# Side-chain swaps in a minibinder designed against CoA pyrophosphatase

Target, CoA pyrophosphatase from a Gammaproteobacteria bacterium: MLKRSMPKQYDLPGFLRNSDLPDTSDSDSRPTKKAAVLIPLLRKDEDWHVLFIRRSHRDGDRHSGQVAFPGGKHEADDASIRHTALREAEEEIGLDQRRVEVLGELSPYLTISDYRIHPFVSIIPWPLDLTAQDSEVARIFSMPLAWLRDEDNYYLKIPENRASLPARVPRRTPAVYYNTYDGELLWGATARMTLTLLKALDDGQIRID

Starting binder, 72 residues: SEEEELMEELFDAMEDLYAIQDVMEFLIEEFENGEVDEETFEKLMEQFKNQAKVAIEEIEELIEEIEEAENQ

The binder lays two helices across the site. Helix 1 runs from target loop residues I112 and S113, past the basic R162 and K157, to the aromatic Y155, Y177 and W187. Helix 2 covers target L185 and the loop from G60 to G65, whose R62 meets both helices.

All structures and binding effects described here are computed, not measured. Each variant is compared with its parent sequence, the best design up to that point.

## 1. E15→D

The model predicts improved binding for E15→D. Binder E15 rests against target I112 and L165, whereas the shorter aspartate keeps I112 and forms a salt bridge with target R162. The gain may come from replacing an unpaired charge beside nonpolar residues with a paired one. The swap is carried forward.

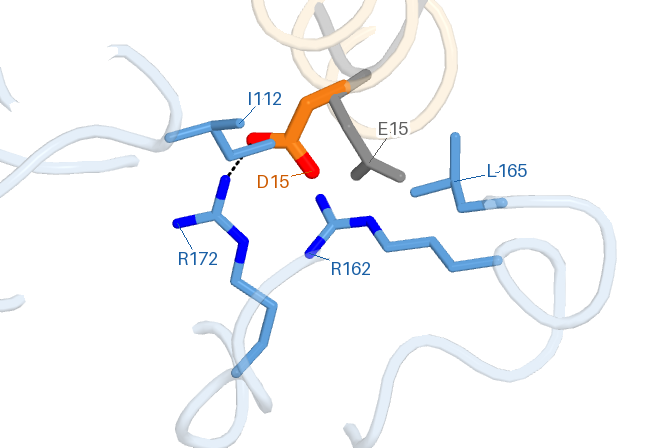
E15→D near target I112, R162 and L165, with the old side chain gray, the new one orange and target residues blue. Each close-up shows one of several predicted models, with close polar atoms joined by dashes; only those that persist from model to model count as bonds in the text.

## 2. V23→K

The V23→K variant seems, by prediction, to bind far less strongly than the parent sequence. Binder V23 sits against target Y177 and W187, and with lysine the binder can no longer be placed reliably. A long, charged side chain probably suits this aromatic surface poorly. Valine stays.

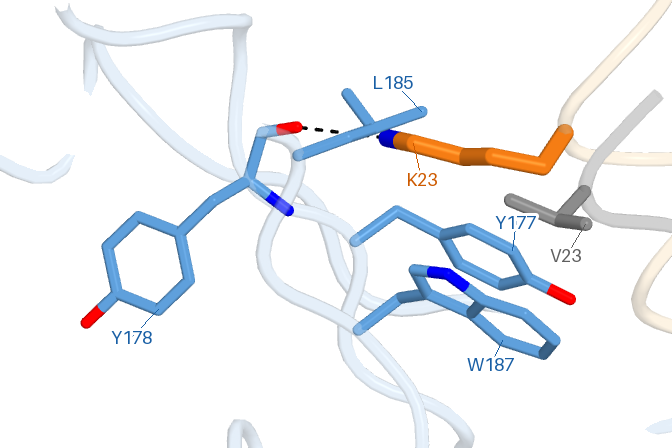
V23→K beside target Y177, L185 and W187.

## 3. E30→D

E30→D looks neutral for predicted binding. Either acid only grazes target Y155 and N179, so shortening this helix 1 side chain apparently gives up little. The parent sequence is retained.

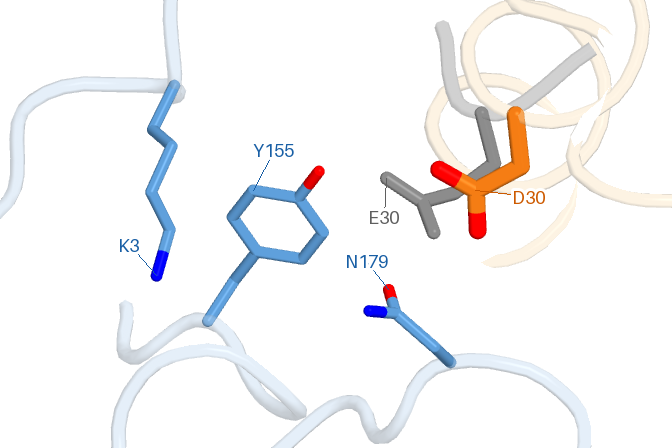
E30→D with target K3, Y155 and N179.

## 4. E29→K + V54→L

For E29→K + V54→L, computed binding deteriorates sharply. Binder position 29 remains at the fringe near target M1, and L54 covers target G60, D61 and R62 as valine does. Binder D16 loses its packing against R62. Extra bulk beside this loop or the charge reversal could be responsible, but the contacts do not explain so large a drop. Both swaps are discarded.

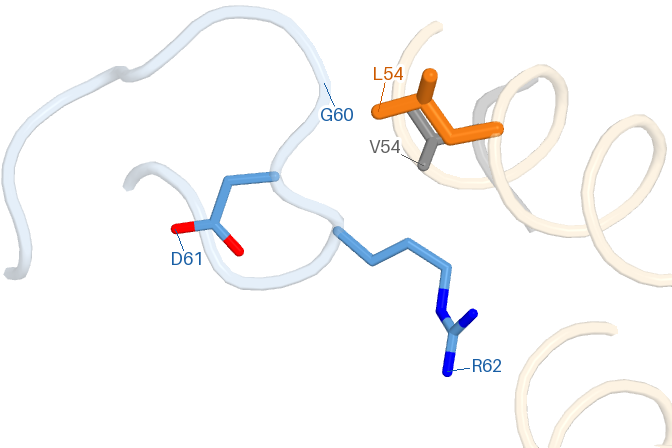
V54→L against target G60, D61 and R62.

## 5. D16→S + V23→A

With D16→S + V23→A, the binder is expected to bind about as tightly. Binder S16 replaces a salt bridge to target R62 with a hydrogen bond and loses the bond to target H63. Binder A23 still reaches target Y177 and W187, and binder I20 now also meets W187, perhaps offsetting the smaller side chain. Neither swap is kept.

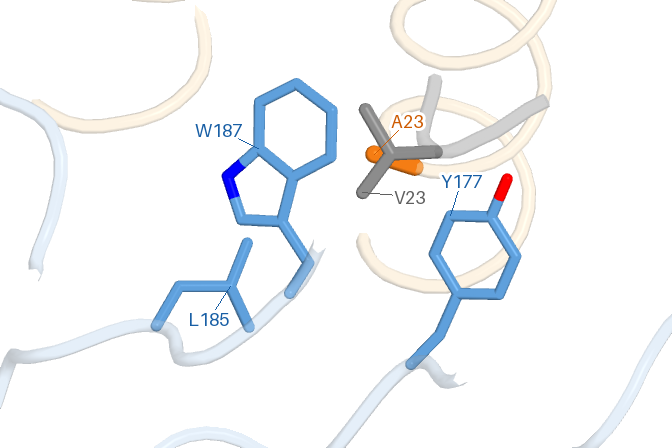
V23→A facing target Y177, L185 and W187.

## 6. A13→L + D15→N

Carrying A13→L + D15→N, the binder is predicted to bind worse than the parent sequence. Binder L13 presses on target R62, which alanine hardly reaches, while binder D16 stops packing there. Binder N15 exchanges target I112 and the R162 salt bridge for a hydrogen bond to the backbone of target A163. Crowding at R62 or the lost contacts at position 15 could account for the decline. The pair is dropped.

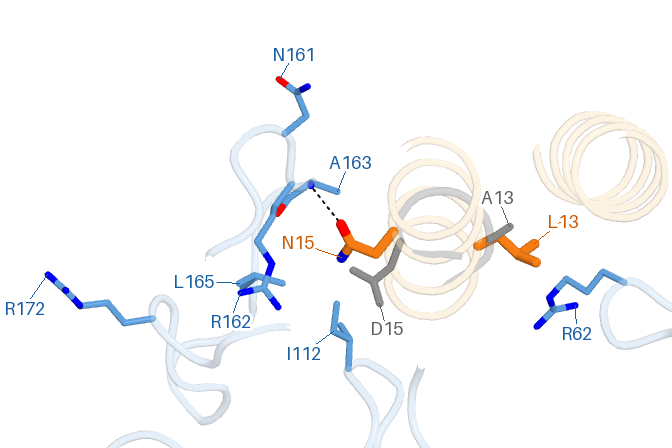
A13→L and D15→N among target R62, I112, R162 and A163.

## 7. F26→S

Modelling F26→S gives essentially unaltered binding. Binder F26 lies against target Y155, Y177 and Y178, whereas serine only brushes target K3 and Y155. New packing farther along helix 1, on target I112 and L165, may compensate. The parent sequence keeps phenylalanine.

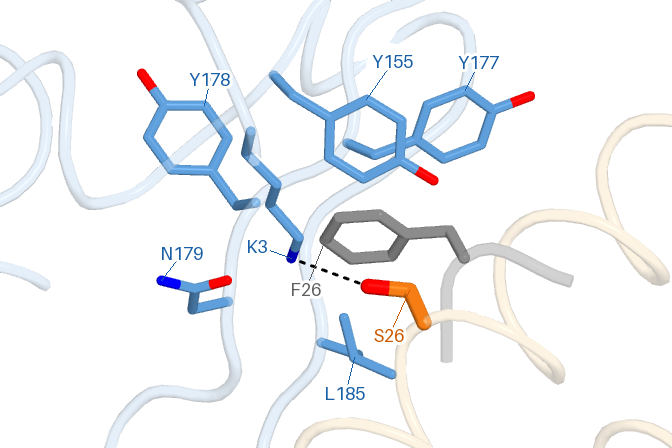
F26→S near target Y155, Y177 and Y178.

## 8. D15→M

In the model, the D15→M variant seems to bind about as strongly as the parent sequence. Methionine forfeits the salt bridge to target R162 but lies against both I112 and L165. Nonpolar packing can apparently stand in for a paired charge at this mixed surface. Aspartate stays.

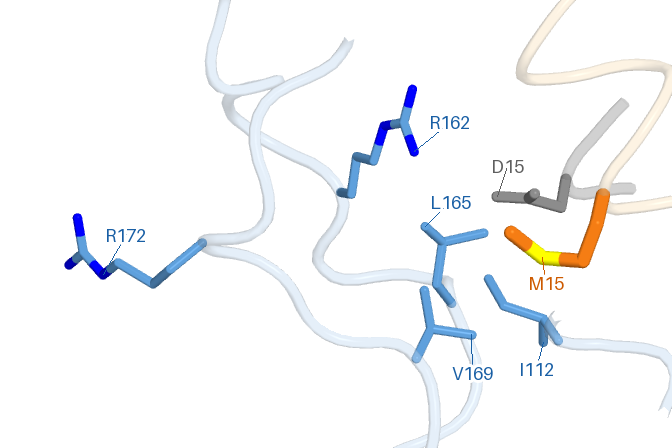
D15→M beside target I112, R162 and L165.

## 9. K43→R + E58→Q

K43→R + E58→Q appears to help predicted binding. On helix 2, binder K43 sits close to the like charge of target R54. Arginine shares that proximity but also packs against R54, hydrogen-bonds to the target G183 backbone and pairs with target E184. Binder Q58 trades a salt bridge with target R62 for packing and a hydrogen bond there, plus a bond to the target G60 backbone. Either enlarged polar network could supply the gain, and both swaps are carried forward.

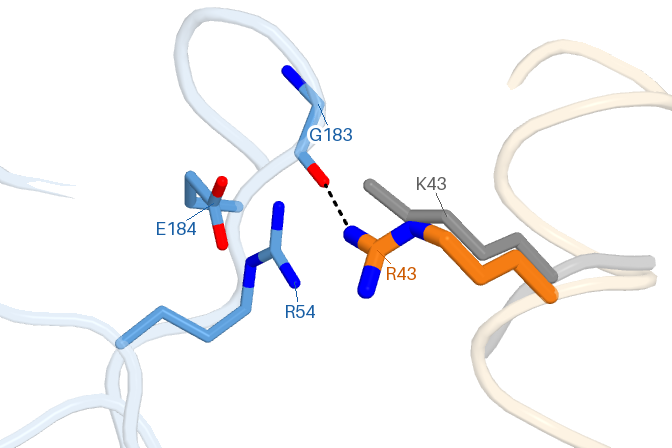
K43→R with target R54, G183 and E184.

## 10. E29→Q + V54→T

Computed binding holds steady for E29→Q + V54→T. Binder Q29 settles onto target M1, while T54 keeps target G60 and R62 but loses D61. The salt bridge from binder E25 to target K157 also disappears. Threonine resembles valine in size and branching, which may explain why the loop accepts it. Neither swap is kept.

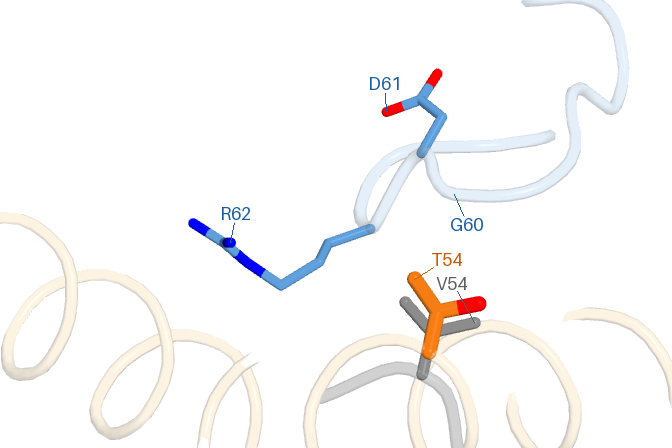
V54→T next to target G60, D61 and R62.

## 11. E5→W + Y18→S

With E5→W + Y18→S, binding is expected to be about as tight as before. Binder E5 has no stable partner in the parent sequence, whereas tryptophan leans on target R30. Serine loses the packing of binder Y18 on target R162 and L165 and its hydrogen bond to S164. The effects may cancel, or both may be small. The parent sequence is unchanged.

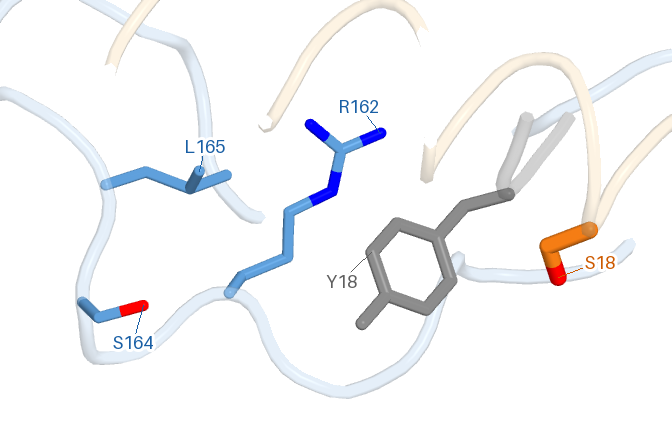
Y18→S near target R162, S164 and L165.

## 12. A13→V + F48→L

Carrying A13→V + F48→L, the binder is modelled to bind better than the parent sequence. Binder V13 maintains contact with target R62, and L48 keeps target W187 while releasing L185. Binder E8 and F11 gain packing on target I112 as binder D15 loses it. The helices may seat more comfortably, although the contacts single out neither swap. Both are carried forward.

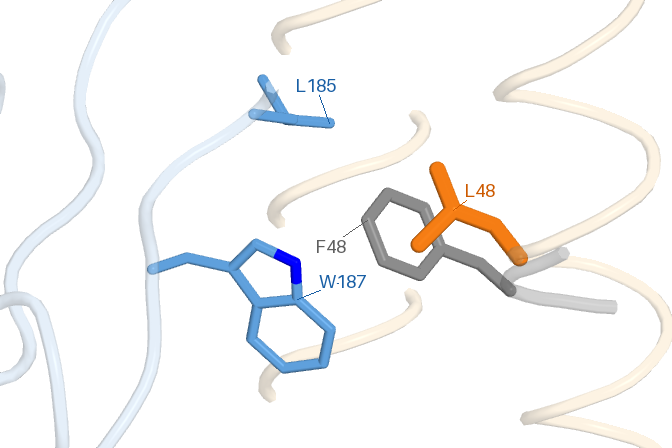
F48→L against target L185 and W187.

## 13. E8→N

The model reports essentially unaltered binding for E8→N. Asparagine loses the salt bridges to target R30 and R168 but preserves packing on target I112, S113 and P166. These charge pairs seem to add little, perhaps because water competes for them. Glutamate stays.

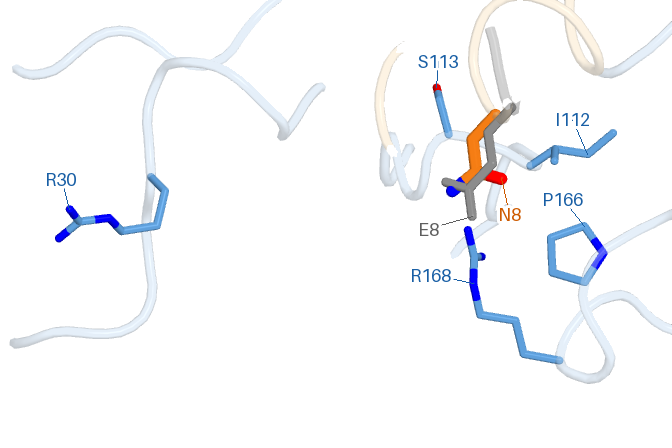
E8→N among target R30, I112, S113, P166 and R168.

## 14. D22→N + F26→L

The D22→N + F26→L variant seems to match the parent sequence in predicted strength. Binder N22 keeps the hydrogen bond to target Y177 and touches target L2, but leaves target K157, which binder Y18 now engages, possibly in compensation. Binder L26 covers target Y155 and Y177 as phenylalanine does. Neither swap is kept.

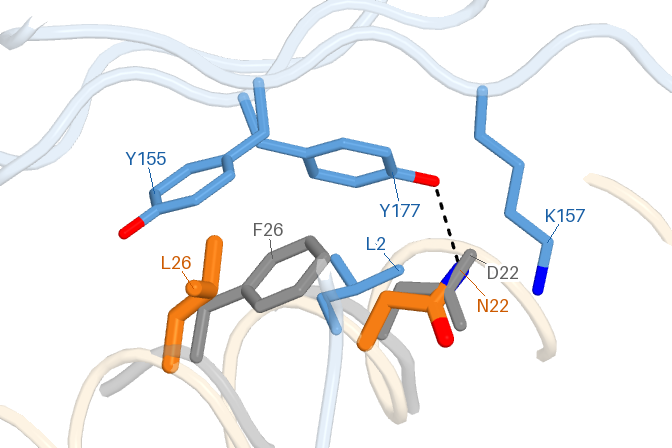
D22→N and F26→L with target L2, Y155, K157 and Y177.

## 15. E35→L

E35→L appears binding-neutral in the calculation. This binder loop position only skims target T180 with either side chain, so its chemistry probably matters little. The parent sequence is retained.

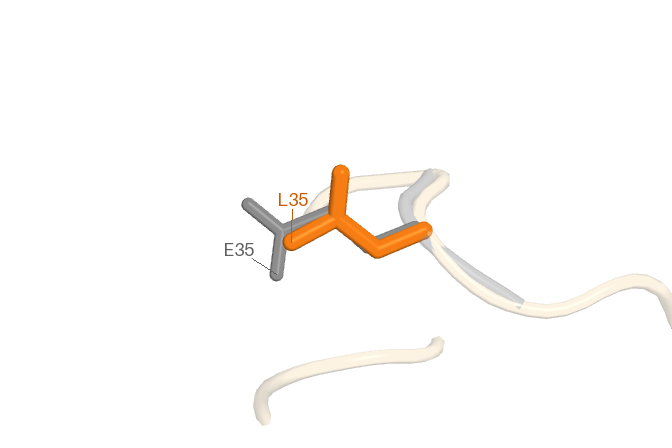
E35→L, with no target residue close enough to be drawn.

## Final design and preferences of the target

The best design is variant 12, which combines A13→V + E15→D + K43→R + F48→L + E58→Q. It is predicted to bind far better than the starting binder, and its interface is modelled with confidence.

Final sequence: SEEEELMEELFDVMDDLYAIQDVMEFLIEEFENGEVDEETFERLMEQLKNQAKVAIEQIEELIEEIEEAENQ

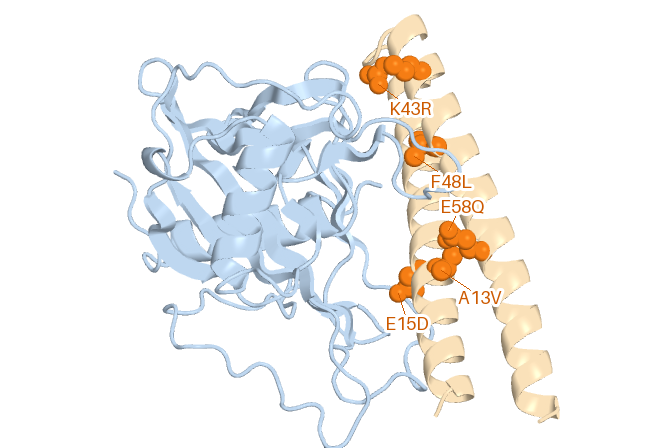
The final complex, with the target pale blue, the binder pale orange and side chains that differ from the start as orange spheres.

The predictions favor a nonpolar center, with binder A19, I20, V23, L44 and L48 over target Y177, L185 and W187. Around it, binder F11 and D12 hold the target loop at I112, D12 through hydrogen bonds, and binder Q47 and Q51 bond to the backbone of target G65 and R62. Of these binder positions only 23 and 48 are varied, so the other roles rest on contacts alone.

Around target R62, the favored binder has compact side chains at 13 and 54 and polar partners at 16 and 58. Binder position 15 does well with either aspartate paired to target R162 or a nonpolar methionine. Binder R43 with Q58, and V13 with L48, are supported only as pairs. Binder positions 8, 26, 30 and 35 each tolerate the single swap tried.

Above all, the predictions argue against lysine at binder position 23, on the aromatic patch. They also strongly disfavor E29→K + V54→L and, less severely, A13→L + D15→N. Both pairs put leucine beside target R62, which suggests caution with bulk there, though neither isolates it as the cause.